User: The target is an Hpt domain protein from Pirellulaceae, possibly one domain of it: MNETQKARFSEALSRLAGDEEMLLILADIAIEDLPPMVVHLSEQLADDELTSAAATAHAMKGLLSSFETGTPTSELQALINAARSGNTSEAQALYTKTKPAIEQLLAEIETLVQNNQPS
The starting minibinder is: SDEEDEQKQFKYLEQLAILLRATSPEEIREQFANTAKSFLKKLIAGEDPDPVFAEVEKAIDELAEKVAAAA

Predicted complex (target, then binder):
């Protein structure tokens, strides 16, 4: 990982005892699984499927928390809570607000994998 | 709770990372990587986390024994 990436994910690396290889293993999972979850959460909220939306948001939070525990990942907990409470309007508003930052974090994780692929 | 489950996720991923860093044989390192992938994929699949935590704890113990035997 280059110095910019190490600085960006320094807290995540610290949680993995400084192991860059383990972080890259987790990143491979994230770039495979997160894009469908981003779409599914949009669809589930639009269809008022709050039980499924809470489960999807929880899975997204679980994956992203390995890279970032603060914003935008932390905002998913409020979304999960709103969905579990039956509050569709709040869950939709939270996701609309948070989704661009989730997509930005995903792009950073994709760059991490792209720049560190074995040849 | 969601917070408690998150802390267990971090705990077990850290344990796997420490053991991964301590291994010498490439085959054992691959087994650690596959264990971490399986753990995280099962945890996010929405299954009950308690059996998943128990399974990874057992897998970590077994992999730690392999590392000790390889030393």
């Amino acid at each position: 990982m280059n110095e910019t990436q190490k600085a960006r994910f320094s807290e995540a690396l610290s949680r993995l005892a400084g192991d860059e290889e383990m972080l890259l293993i987790l990143a491979d999972i994230a770039i495979e699984d997160l894009p469908p979850m981003v779409v599914h959460l949009s669809e589930q909220l639009a269809d008022d499927e709050l039980t499924s939306a809470a489960a999807t948001a929880h899975a997204m939070k679980g994956l992203l928390s390995s890279f970032e525990t603060g914003t935008p990942t932390s905002e998913l907990q409020a979304l999960i809570n709103a969905a579990r409470s039956g509050n569709t309007s709040e869950a939709q508003a939270l996701y609309t607000k948070t989704k661009p930052a989730i997509e930005q974090l995903l792009a950073e994780i994709e760059t991490l994998v792209q720049n560190n692929q074995p040849s | 709770s969601d917070e408690e489950d998150e802390q267990k996720q971090f705990k077990y991923l850290e344990q796997l990372a420490i053991l991964l860093r301590a291994t010498s044989p490439e085959e054992i390192r691959e087994q650690f990587a596959n264990t971490a992938k399986s753990f995280l994929k099962k945890l996010i699949a929405g299954e009950d986390p308690d059996p998943v935590f128990a399974e990874v704890e057992k897998a970590i113990d077994e992999l730690a024994e392999k590392v000790a035997a390889a030393a």
Where do they meet?

Expert: The site is mostly helical. Target M22, I25, L26, I29 and L63 form a hydrophobic patch, and charged target residues at the site include R15, E21, D33, K61 and R84. The binder lays its first two helices across this surface. All structures and outcomes here are computed predictions, plausible but untested by experiment.

User: What does D2->T + E6->G + F10->Q do?

Expert: This variant ranks lower than the start. In the starting helix 1, D2 and E6 form salt bridges with target R84 and K61, while F10 rests against target R15, S65 and T69. The swaps remove both charges and the ring, but the variant cannot be placed reliably, and no single swap can be blamed.

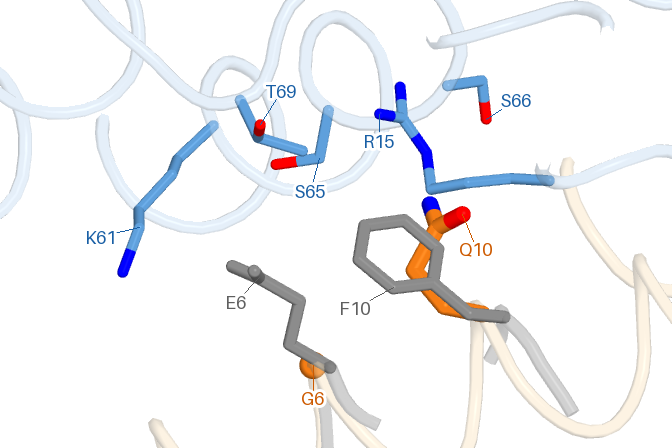
F10->Q and E6->G, with old side chains gray, new ones orange, and target residues including R15, K61 and S65 blue. These views use one predicted model apiece and draw its polar contacts as dashes; some don't hold up in repeat predictions, and the text doesn't count them.

User: And binder A17->V?

Expert: It is a poorer predicted binder than the start. The alanine, in helix 1, nestles against target L16 and M22. Branched valine may be too bulky there, though its placement is uncertain.

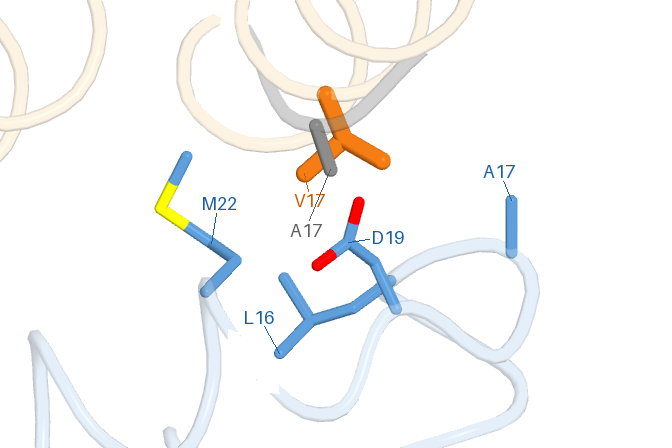
Binder A17->V beside target L16, D19 and M22.

User: What about I44->K?

Expert: It ranks far lower than the start. I44, in helix 2, touches target A59 and L63. No dependable arrangement emerges for lysine, whose charge probably suits these nonpolar neighbours badly.

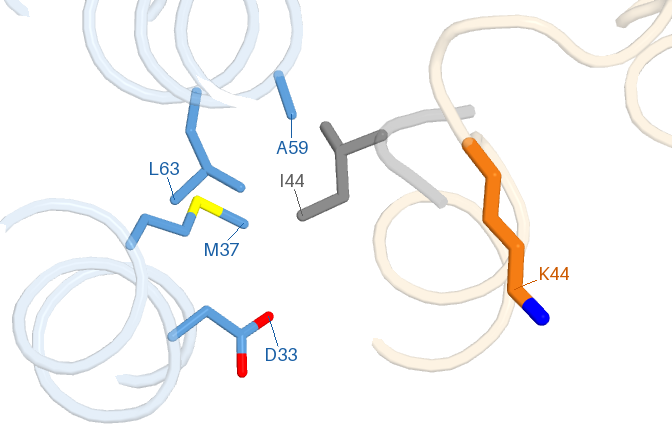
I44->K near target D33, M37, A59 and L63.

User: How does K37->I fare?

Expert: It is a far better predicted binder and becomes the current lead. Both side chains reach from helix 2 to target I25 and I29, but isoleucine covers them without bringing a charge, which likely explains the gain. Binder A33 loses its contact with target I25.

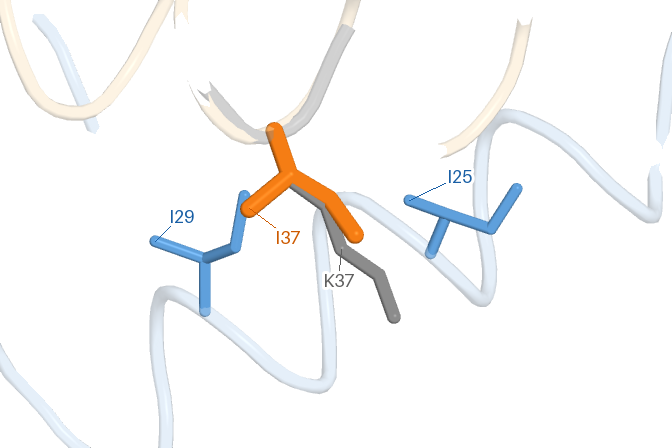
K37->I with target I25 and I29.

User: With that swap in place, what about F10->Q alone?

Expert: The variant ranks far lower than the current lead. Glutamine hydrogen-bonds to target S66 but gives up the ring's packing against target R15, S65 and T69. A polar bond seems a poor substitute for that broad surface.

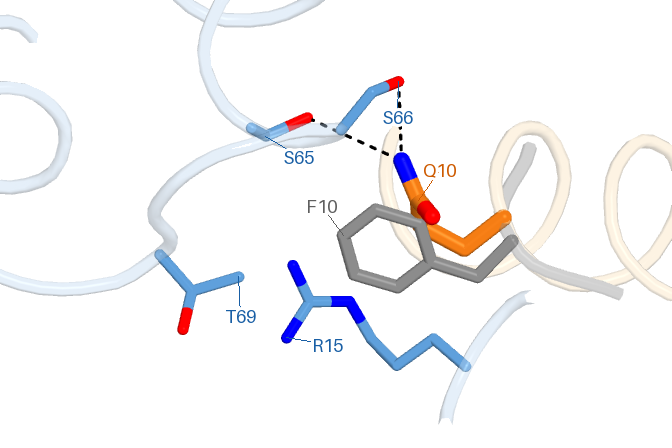
F10->Q among target R15, S65, S66 and T69.

User: What happens with E6->I?

Expert: It ranks lower. The salt bridge to target K61 gives way to packing against target S65. In this variant the trade apparently does not pay, even with binder D2 and I44 newly touching target H58 and D33.

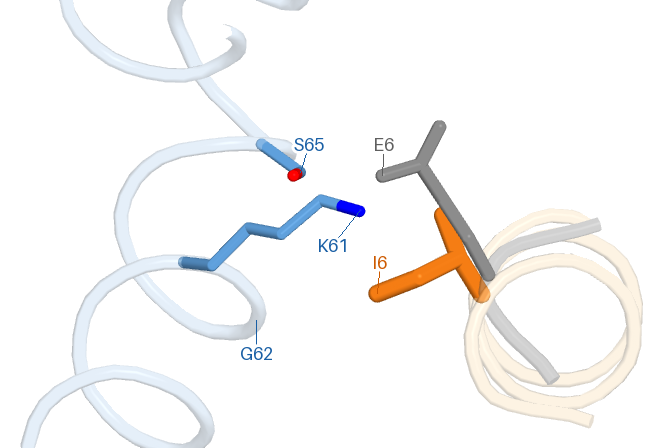
E6->I beside target K61, G62 and S65.

User: And F10->N?

Expert: This is a much poorer predicted binder. Its position on the target is unresolved, but small, polar asparagine presumably cannot span target R15, S65 and T69 as phenylalanine does.

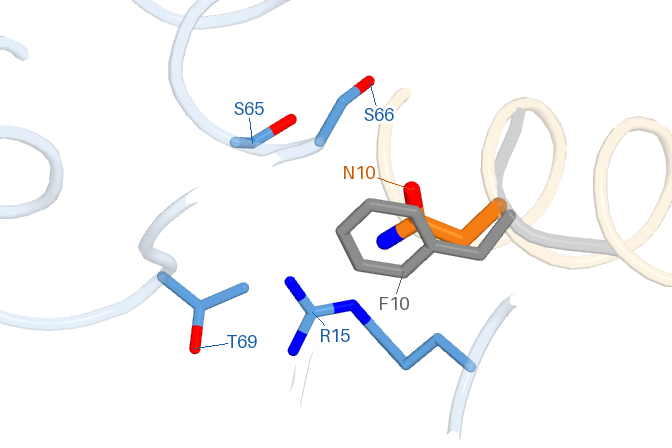
F10->N near target R15, S65, S66 and T69.

User: How about E6->K + F10->R + I44->V?

Expert: Together they rank far lower. Without a trustworthy structure, the reasons are tentative: lysine and arginine could be repelled by target K61 and R15, and valine offers less surface than isoleucine to target M37, A59 and L63. Their effects cannot be separated.

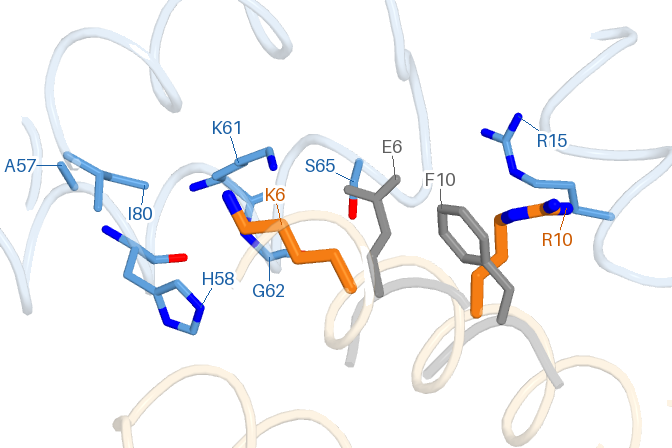
F10->R and E6->K, overlaid on the current lead's pose, with target R15, K61 and S65.

User: What does I37->F give?

Expert: A far poorer predicted binder. Isoleucine touches both target I25 and I29, whereas phenylalanine keeps only I29. Both side chains are hydrophobic, so shape is the likely difference.

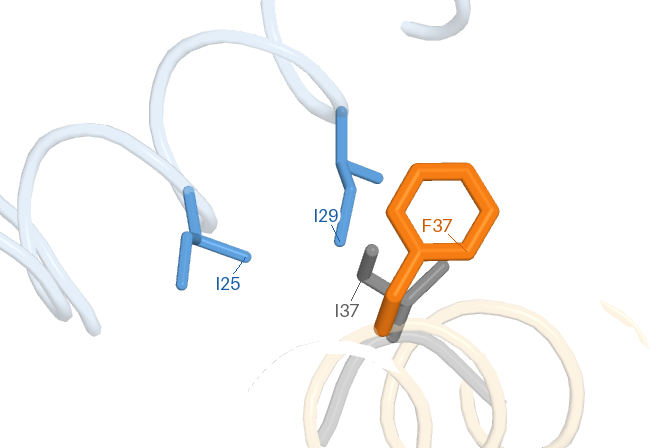
I37->F beside target I25 and I29.

User: And L40->M?

Expert: It ranks higher and is carried forward as the current lead. Leucine, in helix 2, meets target I29 and L63; methionine meets target L26 and I29. Its flexible, unbranched chain may settle more comfortably into the hydrophobic patch. Elsewhere, binder I44 gains contact with target D33, and binder L20 parts from target M22.

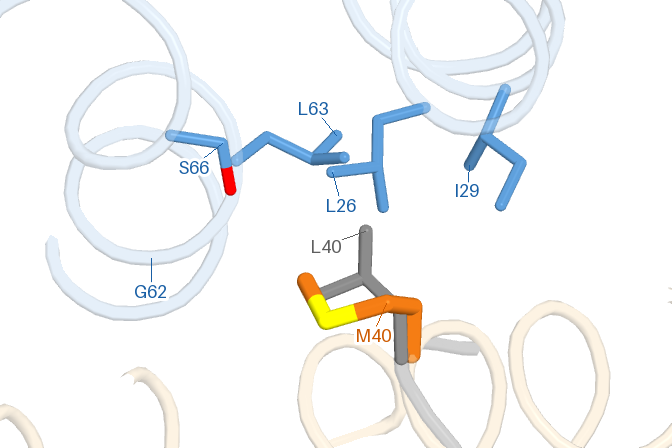
L40->M among target L26, I29 and L63.

User: What about M40->Y?

Expert: That ranks far lower. Tyrosine keeps target L26 and I29, adds target L63, and hydrogen-bonds to the L63 backbone and target S66. These added contacts do not explain the drop. The ring may strain the overall fit, since binder R21 and I44 lose their packing against target A17 and D33.

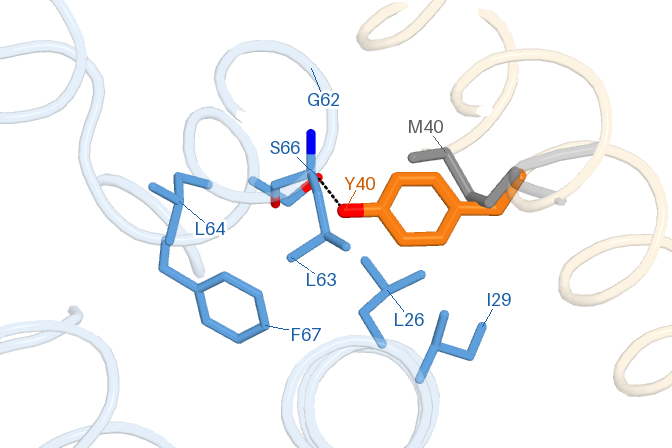
M40->Y with target L26, I29, L63 and S66.

User: How does F10->E compare?

Expert: It is a much poorer predicted binder than the current lead. Glutamate still lies against target R15, but forms no salt bridge and loses target S65 and T69. Again, the ring's coverage seems to be what matters.

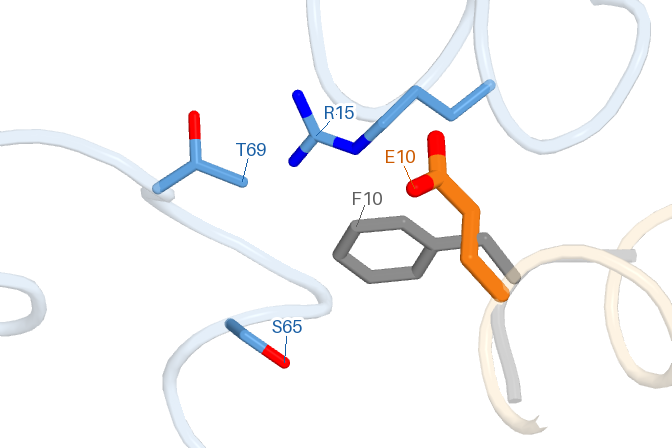
F10->E beside target R15, S65 and T69.

User: What comes of A17->E + L20->Y + R21->H in helix 1?

Expert: The variant ranks far lower. Glutamate loses alanine's contact with target M22 and sits close to target D19, where like charges may repel. Tyrosine hydrogen-bonds to target E21, which leucine only touches, and histidine trades arginine's bond to the target A17 backbone for one to D19. Repulsion is a plausible cause, but is not isolated.

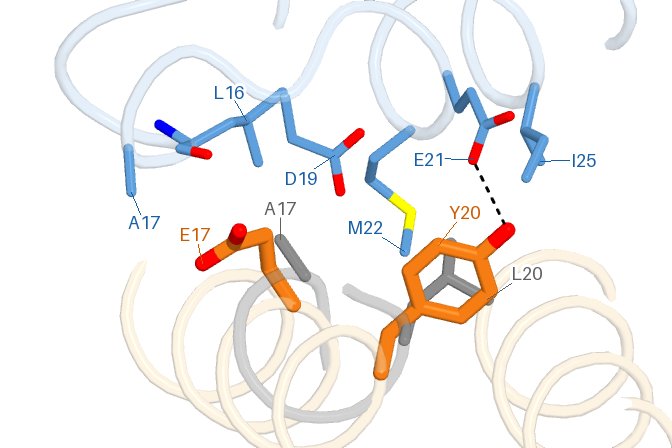
Binder A17->E and L20->Y near target L16, D19, E21 and M22.

User: And E14->V + R21->W + R29->S?

Expert: The result is a far poorer predicted binder. In the current lead, E14 only grazes target R15 and A17, R21 bonds to the target A17 backbone, and R29 pairs with target E21. Removing the arginines may cost these polar links, though the variant's structure is too uncertain to tell.

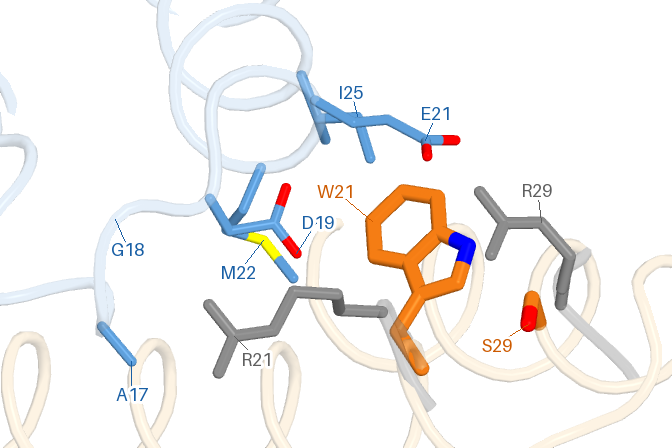
R21->W and R29->S, overlaid on the current lead's pose, with target A17, D19 and E21.

User: What does D2->N do?

Expert: It ranks far lower. Asparagine keeps the hydrogen bond to target Q77, but loses the packing there and the salt bridge to target R84. Because the two side chains are nearly the same size, the missing charge is the likely cause.

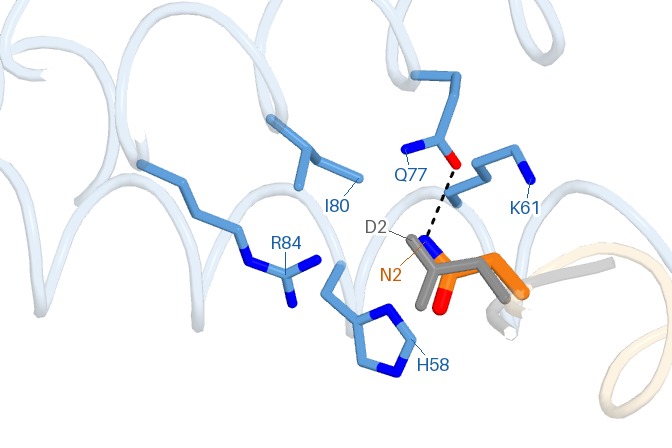
D2->N near target Q77, I80 and R84.

User: How about I37->M?

Expert: Methionine makes a much poorer predicted binder here. Like phenylalanine, it keeps target I29 and loses target I25. The starting lysine reaches both yet also trails isoleucine, suggesting that this position needs both the right shape and a nonpolar side chain.

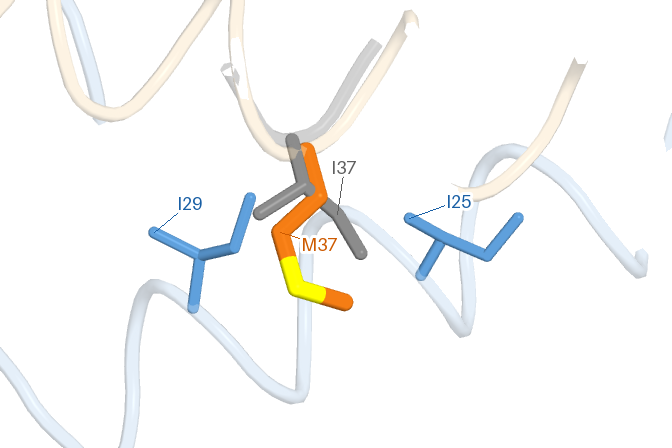
I37->M with target I25 and I29.

User: What about E6->L + F32->I + D61->N?

Expert: This variant ranks far higher and becomes the current lead. Leucine exchanges the salt bridge to target K61 for packing against target S65, and binder M40 gains target L63. Binder positions 32, in helix 2, and 61, in helix 3, have no lasting target contact before or after. E6->I makes the same exchange and ranks lower, so the contacts leave the gain unexplained, and credit belongs to the swaps jointly.

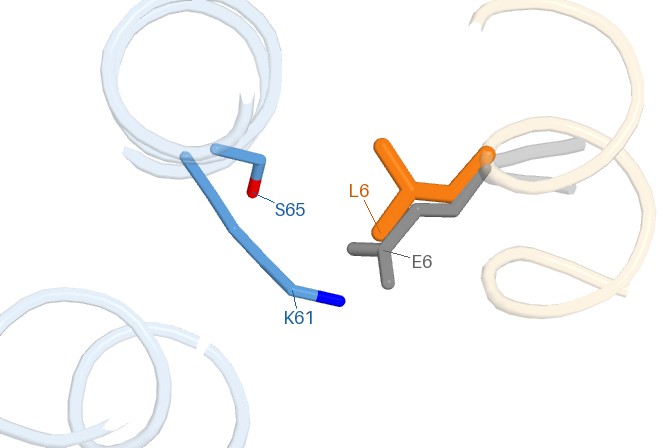
E6->L beside target K61 and S65.

User: And L13->A?

Expert: It ranks about level, so the current lead stays. Leucine, in helix 1, touches target L26, while alanine merely brushes target L16 and M22. Binder L20 regains target M22, which may offset the loss.

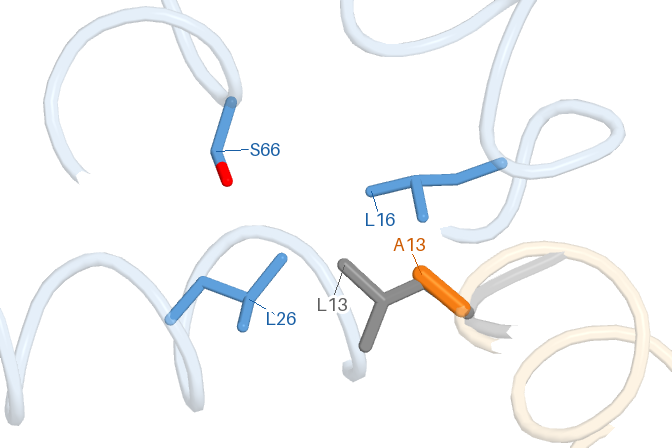
L13->A near target L16, L26 and S66.

User: Which design is best overall?

Expert: The one carrying E6->L + F32->I + K37->I + L40->M + D61->N, a far better predicted binder than the start, with a confidently modelled interface: SDEEDLQKQFKYLEQLAILLRATSPEEIREQIANTAISFMKKLIAGEDPDPVFAEVEKAINELAEKVAAAA

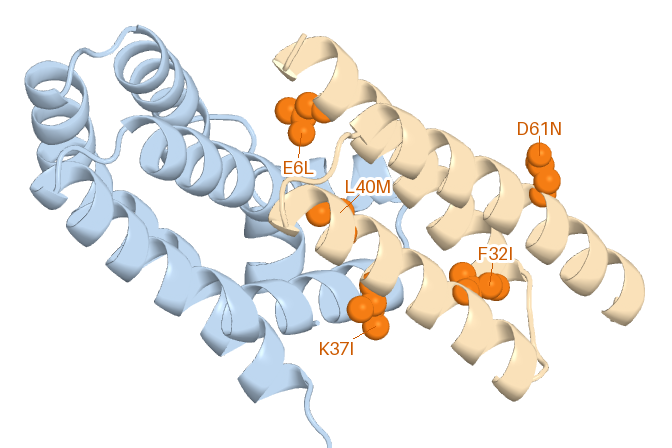
The final complex, with the target pale blue, the binder pale orange, and side chains that differ from the start as orange spheres.

User: What does this target want from a binder?

Expert: The predictions favor a closely fitted hydrophobic face on helix 2: isoleucine at 37 across target I25 and I29, methionine at 40 against target L26, I29 and L63, and isoleucine at 44 by target M37 and L63. On helix 1, they favor aspartate at 2 for target Q77 and R84, phenylalanine at 10 over target R15, S65 and T69, and a small alanine at 17. Binder L6, I32 and N61 are supported only as a group, as is keeping R21 and R29, while position 13 tolerates alanine.

They argue against lysine at 37 or 44, phenylalanine or methionine at 37, tyrosine at 40, polar replacements at 10, larger residues at 17, and losing the negative charge at 2.